Target, an archaeal STAS domain-containing protein (possibly a single domain of it): MYKLEFLGDNNFYLKVIGNFPPTVAETFKDEFLKKTEDLDSFSVIVDLSNADLVRLSSIDIILDLLKENNKKLTKSAYIIIHNPPLSEELKYVIEEAKSPKRKIVKSLKEAKKWIGIKDVIIHREDSE

Starting binder, an antibody Fv: VH: QVQLQQSGPGLVKPSGTLSLTCAVSGASISSGYLWSWVRQSPGRGLEWIGGILNGDLKVYSPSLKSRVTMSVDQPKNQFSLHLTSVTAADTAVYYCARFGDDSGYWGQGTLVTVSS VL: DIQLTQSPSSLSVSVGDRVTITCRASQAIYNFLAWYQQKPGKAPKLLLYAASNLQSGVPSRFSGSGSGTDFTLTISSLQPEDFATYYCQHQSLRRFFGGGTKVEIK

The site is largely helical. One stretch runs from the loop residues Asp52 to Arg55 into a helix bearing Leu56, Ile59, Asp60, Leu63, Asp64 and Lys67. Another carries Pro84, Pro85, Glu88, Glu89, Tyr92 and Val93. At the start, the heavy chain covers the first helix and reaches Tyr92, while the light chain meets the loop, the prolines and Glu89.

Binder residues carry H: or L: for the heavy or light chain, and target residues have no prefix. Numbering is sequential along each chain and follows no antibody scheme. Each round is compared with the baseline, the best design up to that point. All structures and outcomes are computed, with a predicted interface score standing in for an experiment.

Round 1 makes H:L57Q in CDR-H2, and the design ranks far worse. H:Leu57 packs against Leu63 in the baseline, whereas the glutamine variant cannot be placed on the target with confidence. Glutamine is of similar size but ends in a polar amide, which probably makes it a poor partner for a leucine.

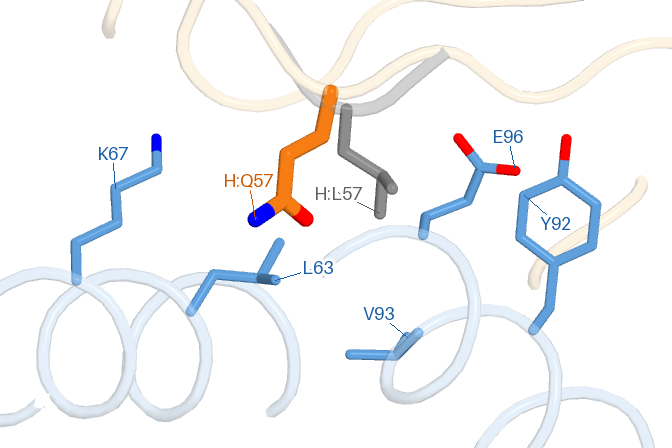
H:L57Q overlaid on the baseline pose near Leu63, Tyr92 and Val93, with the old side chain gray, the new one orange and target residues blue. Throughout, dashed lines are the polar contacts of just the one model drawn; the text counts only contacts that most of the models share.

Round 2 tries L:Q91L in CDR-L3, which scores far below the baseline. L:Gln91 has no steady contact with the target, yet leucine leaves the complex without a reliable pose. The contacts do not explain this, though the glutamine may help support its own loop.

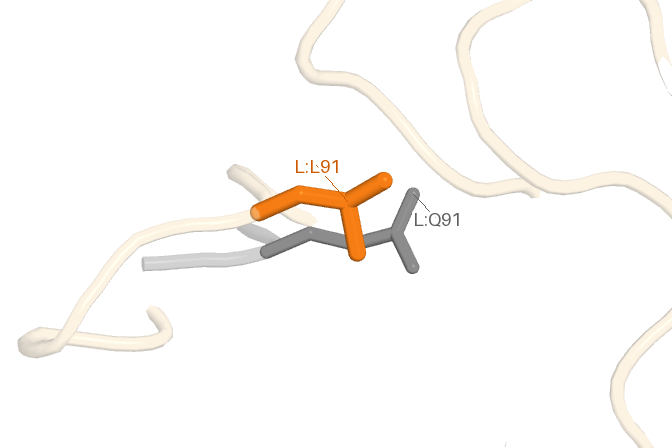
L:Q91L, with no target residue near enough to be drawn.

Round 3 combines H:D101N in CDR-H3 with L:R95Q in CDR-L3, and the modelled interaction gets much weaker. In the baseline, H:Asp101 lies against Arg55 and hydrogen-bonds to Ser57 and the backbone of Leu56, while L:Arg95 only grazes Leu56. The variant has no dependable pose. Each substitution removes a charge, and this round cannot separate their effects.

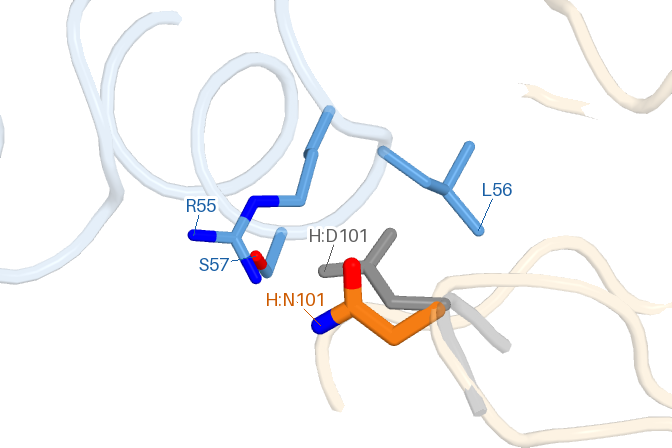
H:D101N overlaid on the baseline pose beside Arg55, Leu56 and Ser57.

In round 4, H:D101S alone is far inferior by the score. The placement of the binder again becomes uncertain, so replacing this aspartate is enough to do the damage. Its carboxylate sits at the start of a helix, where exposed backbone NH groups favor a negative charge, and Arg55 is adjacent. A short, neutral serine probably cannot fill that role.

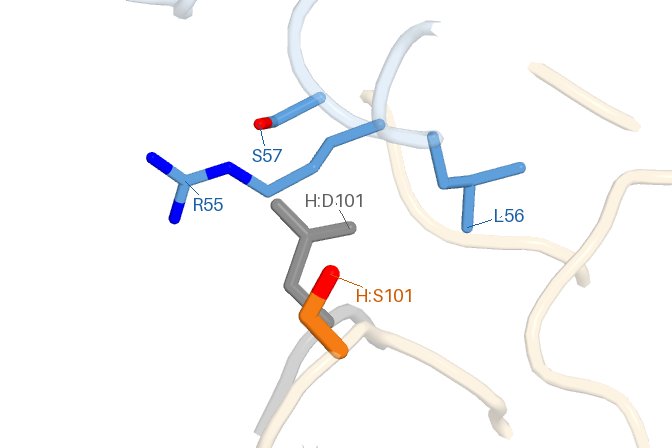
H:D101S overlaid on the baseline pose beside Arg55, Leu56 and Ser57.

Round 5 introduces H:N54G in CDR-H2 and ranks far worse. H:Asn54 hydrogen-bonds to Asp60, Asp64 and Lys67 and rests against Asp60 and Leu63. Glycine keeps only a faint contact with Asp60, and the backbone hydrogen bond from H:Lys58 to Tyr92 also disappears. An amide can both donate and accept hydrogen bonds, which likely suits this mix of acidic and basic residues.

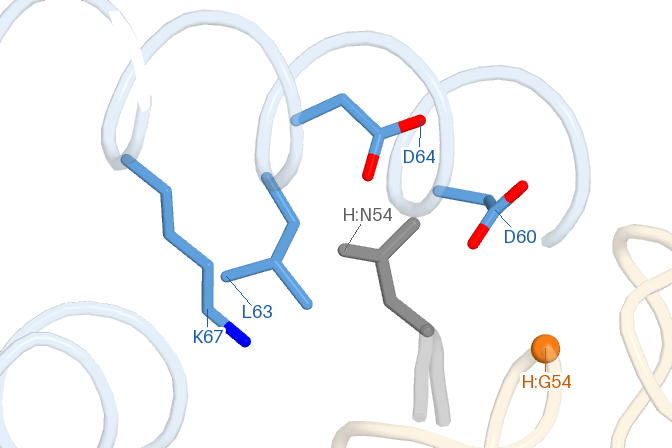
H:N54G with Asp60, Leu63, Asp64 and Lys67.

With L:L93S in CDR-L3, round 6 scores far below the baseline. L:Leu93 packs against Glu89 and hydrogen-bonds to it through the backbone, but the serine variant yields no trustworthy pose. Serine could in principle make the same backbone bond, so the missing nonpolar bulk is the likelier cause.

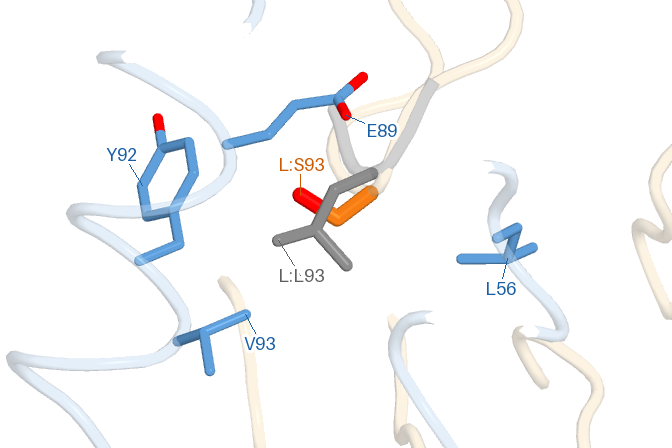
L:L93S with Leu56, Glu89, Tyr92 and Val93.

Round 7 places H:L34N in CDR-H1, and the modelled interaction weakens greatly. H:Leu34 lies against Leu56, and with asparagine the prediction no longer settles on a pose. The two side chains are similar in shape, which suggests that Leu56 needs a nonpolar neighbor here.

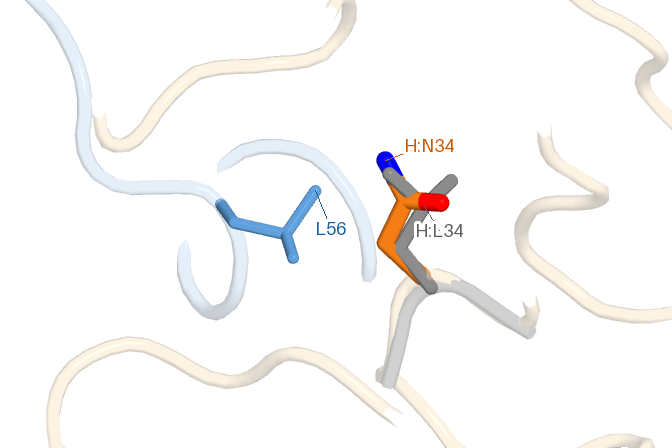
H:L34N beside Leu56.

Round 8 makes L:N31D in CDR-L1, and the design ranks better. L:Asn31 has no consistent target contact, whereas aspartate forms a salt bridge with Arg55. Elsewhere, H:Leu57 gains contact with Val93 and H:Lys58 loses its backbone bond to Tyr92. The gain plausibly comes from putting a negative charge beside the arginine with almost no change in shape. L:N31D joins the baseline.

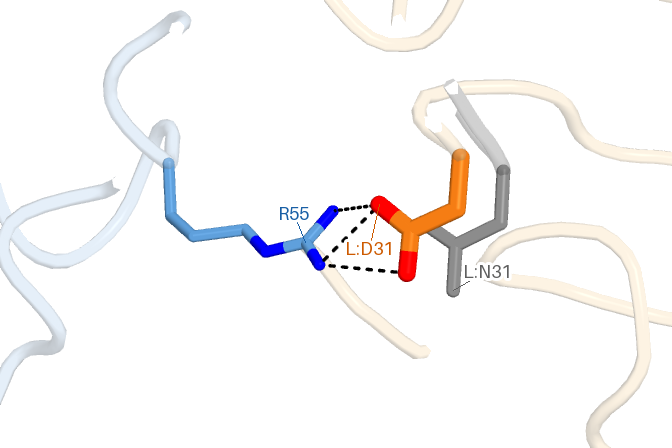
L:N31D beside Arg55.

In round 9, H:L53P in CDR-H2 is far inferior by the score. H:Leu53 spans Leu56, Ile59 and Leu63, the hydrophobic face of the helix, and the proline variant has no reliable placement. Proline lacks the reach to cover that face and may also distort the loop next to H:Asn54.

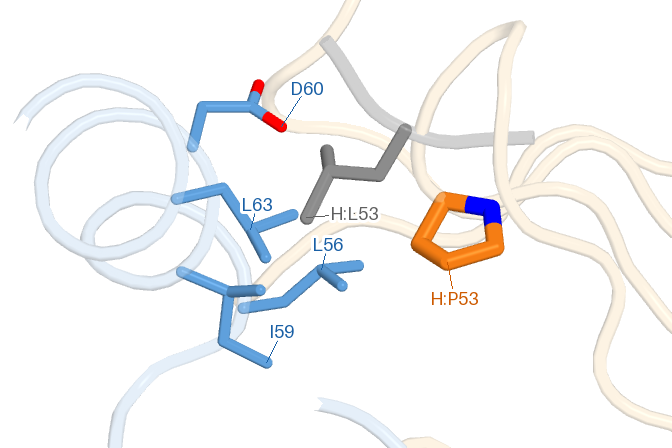
H:L53P with Leu56, Ile59, Asp60 and Leu63.

Round 10 pairs H:D101E with L:R94V in CDR-L3 and scores below the baseline. Glutamate preserves the aspartate's contact with Arg55 and its hydrogen bonds to Ser57 and the backbone of Leu56 and Ser57, consistent with a preference for a carboxylate here. L:Arg94 gives up a salt bridge with Glu88, and the valine packs against Tyr92 instead. Either the longer acid or the loss of the arginine could account for the drop.

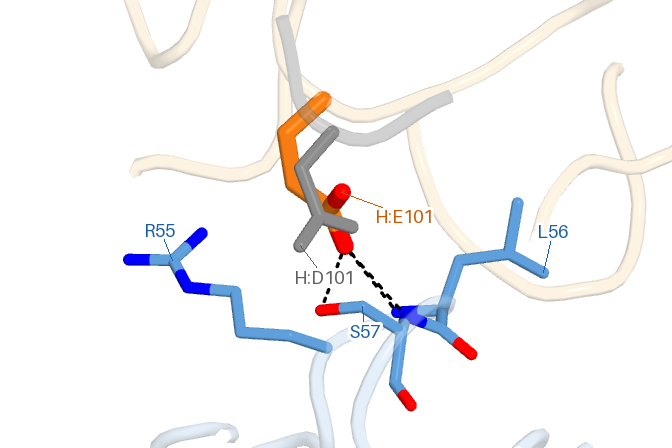
H:D101E with Arg55, Leu56 and Ser57.

Round 11 tries L:S92F in CDR-L3, and the modelled interaction gets stronger. L:Ser92, which hydrogen-bonds to Glu89 in the starting design, only brushes it in the baseline. Phenylalanine packs against Leu53, Val54, Ile59, Leu86 and Glu89, apparently filling a mostly hydrophobic recess between the two stretches of the site.

Its neighbors adjust: L:Leu93 no longer packs against Ile59, and L:Arg94 trades its Glu88 salt bridge for a backbone hydrogen bond to Glu89. That salt bridge is therefore dispensable, at least alongside the new ring. L:S92F is carried forward.

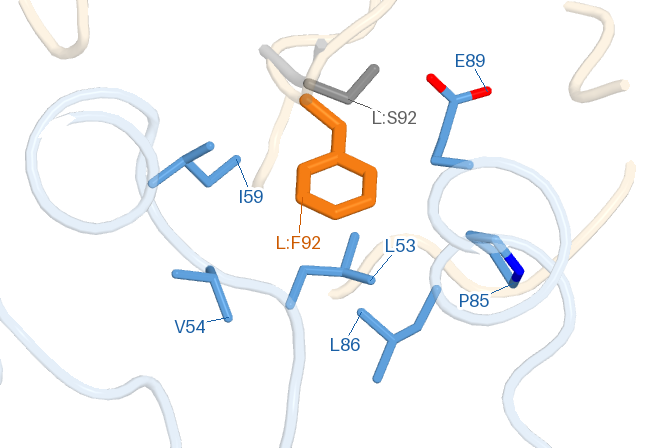
L:S92F with Leu53, Val54, Ile59, Pro85, Leu86 and Glu89.

Round 12 combines H:D56S in CDR-H2 with L:H90Y in CDR-L3, and the result is superior by the score. H:Asp56 forms a salt bridge with Lys67, which serine barely reaches. L:His90 grazes Leu53, while tyrosine lightly touches Pro85 and Glu89. A backbone hydrogen bond between L:Asp1 and Glu88 is also lost. These contacts do not explain the improvement, and neither substitution can be credited alone. Both enter the baseline.

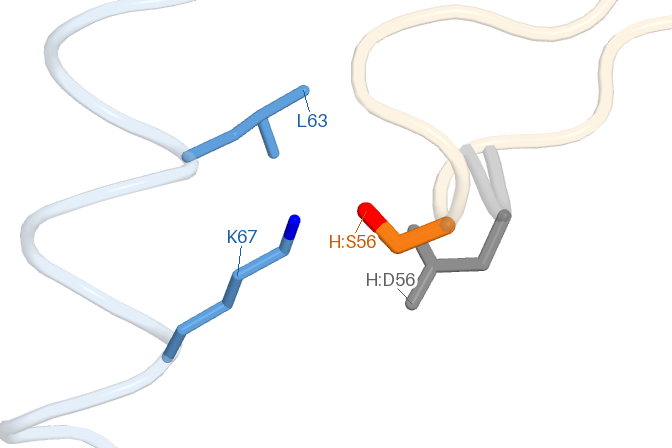
H:D56S with Leu63 and Lys67.

Round 13 makes L:L93R, which ranks far worse. In this baseline L:Leu93 has only light contacts with Leu56, Ile59, Glu89 and Val93, yet arginine leaves the pose unresolved. Although Glu89 offers an opposite charge, the surroundings are mostly hydrophobic. Taken with the serine result, this suggests that the position needs a nonpolar side chain of moderate size.

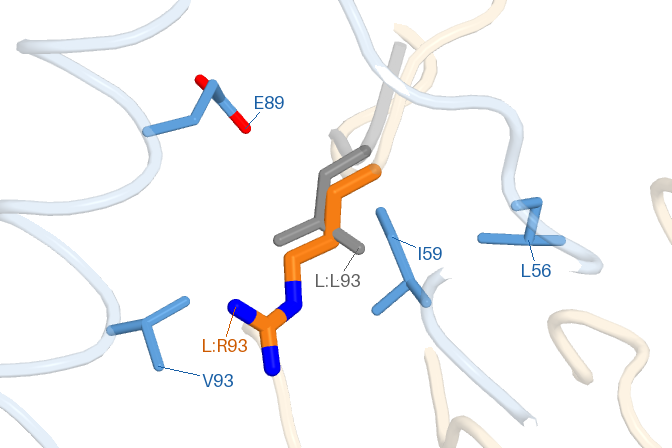
L:L93R overlaid on the baseline pose near Leu56, Ile59, Glu89 and Val93.

In round 14, H:Y33F in CDR-H1 and L:F32W in CDR-L1 together score far below the baseline. Phenylalanine grazes Leu56 just as H:Tyr33 does, and tryptophan keeps the packing of L:Phe32 against Leu53, Val54 and Arg55. L:Gln27 leaves Pro84 and hydrogen-bonds to Glu88, the L:Asp1 backbone bond to Glu88 returns, and H:Asp101 gains packing against Leu56. Nothing in these contacts accounts for so large a drop. The bulkier ring or the missing hydroxyl could be responsible.

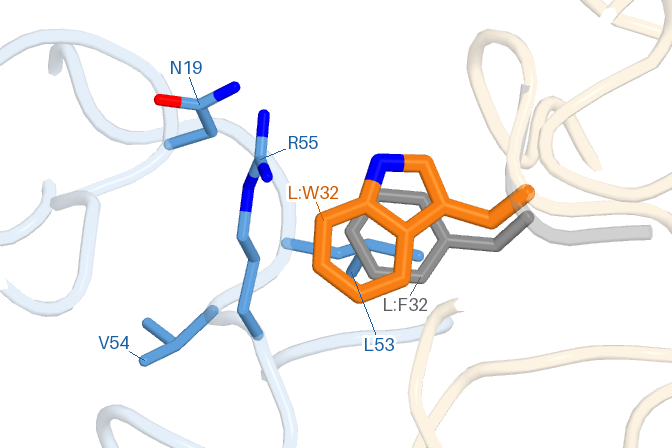
L:F32W with Asn19, Leu53, Val54 and Arg55.

Round 15 introduces H:L57D, and the modelled interaction is much weaker. H:Leu57 now packs against both Leu63 and Val93, and the aspartate variant has no confident placement. Both a neutral amide and an acid fare badly here, which points to a need for hydrophobic contact.

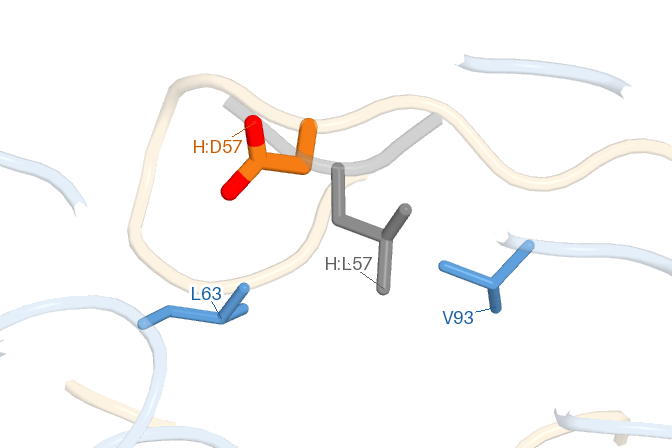
H:L57D overlaid on the baseline pose beside Leu63 and Val93.

With H:L53K, round 16 is far inferior by the score. Lysine still touches Leu56 and forms a salt bridge with Asp60, but it gives up the leucine's packing against Ile59 and Leu63. H:Leu34 loses Leu56, and H:Asn54 loses its packing against Asp60 and its bond to that residue's backbone, while L:Tyr30 gains a hydrogen bond to Asn83. As with proline, the likely problem is poor coverage of the hydrophobic face, for which the new polar contacts do not compensate.

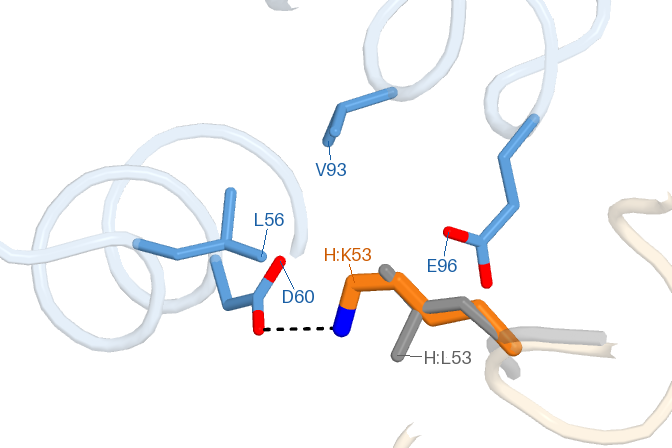
H:L53K, with the baseline binder overlaid on the variant's pose, near Leu56, Asp60, Val93 and Glu96.

The best design overall comes from round 12 and carries H:D56S, L:N31D, L:H90Y and L:S92F. It ranks far better than the start, and its interface is predicted with confidence.

Final binder: VH: QVQLQQSGPGLVKPSGTLSLTCAVSGASISSGYLWSWVRQSPGRGLEWIGGILNGSLKVYSPSLKSRVTMSVDQPKNQFSLHLTSVTAADTAVYYCARFGDDSGYWGQGTLVTVSS VL: DIQLTQSPSSLSVSVGDRVTITCRASQAIYDFLAWYQQKPGKAPKLLLYAASNLQSGVPSRFSGSGSGTDFTLTISSLQPEDFATYYCQYQFLRRFFGGGTKVEIK

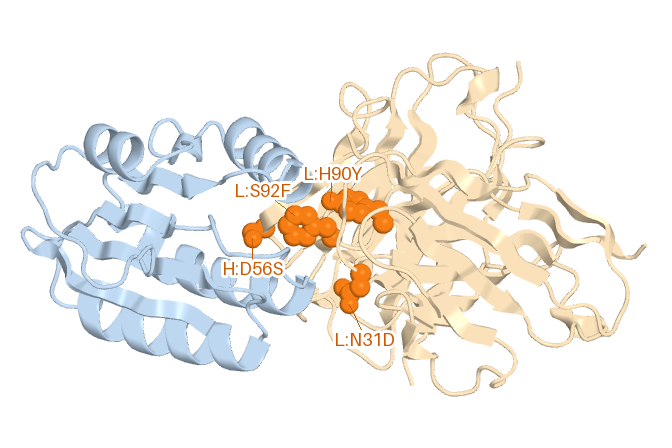
The final complex, with the target pale blue, the binder pale orange and the side chains that differ from the start as orange spheres.

The predictions favor a binder that covers this target's hydrophobic center with nonpolar side chains. Leucines at H:34, H:53 and H:57 meet Leu56, Ile59, Leu63 and Val93, and another at L:93 matters despite its light contacts. An aromatic ring at L:92 adds packing against Leu53, Val54, Ile59 and Leu86. Around this center, the preferred polar groups are a carboxylate at H:101 for the helix start at Leu56 and Ser57, an aspartate at L:31 for Arg55, and the amide of H:Asn54 for Asp60, Asp64 and Lys67. H:Ser56 and L:Tyr90 are supported only as a pair.

The predictions disfavor polar or charged replacements for those leucines, even where a salt bridge can form, as well as proline at H:53, glycine at H:54 and serine at H:101. They also favor keeping L:Gln91, although it makes no steady target contact, and avoiding the combination of H:Y33F and L:F32W.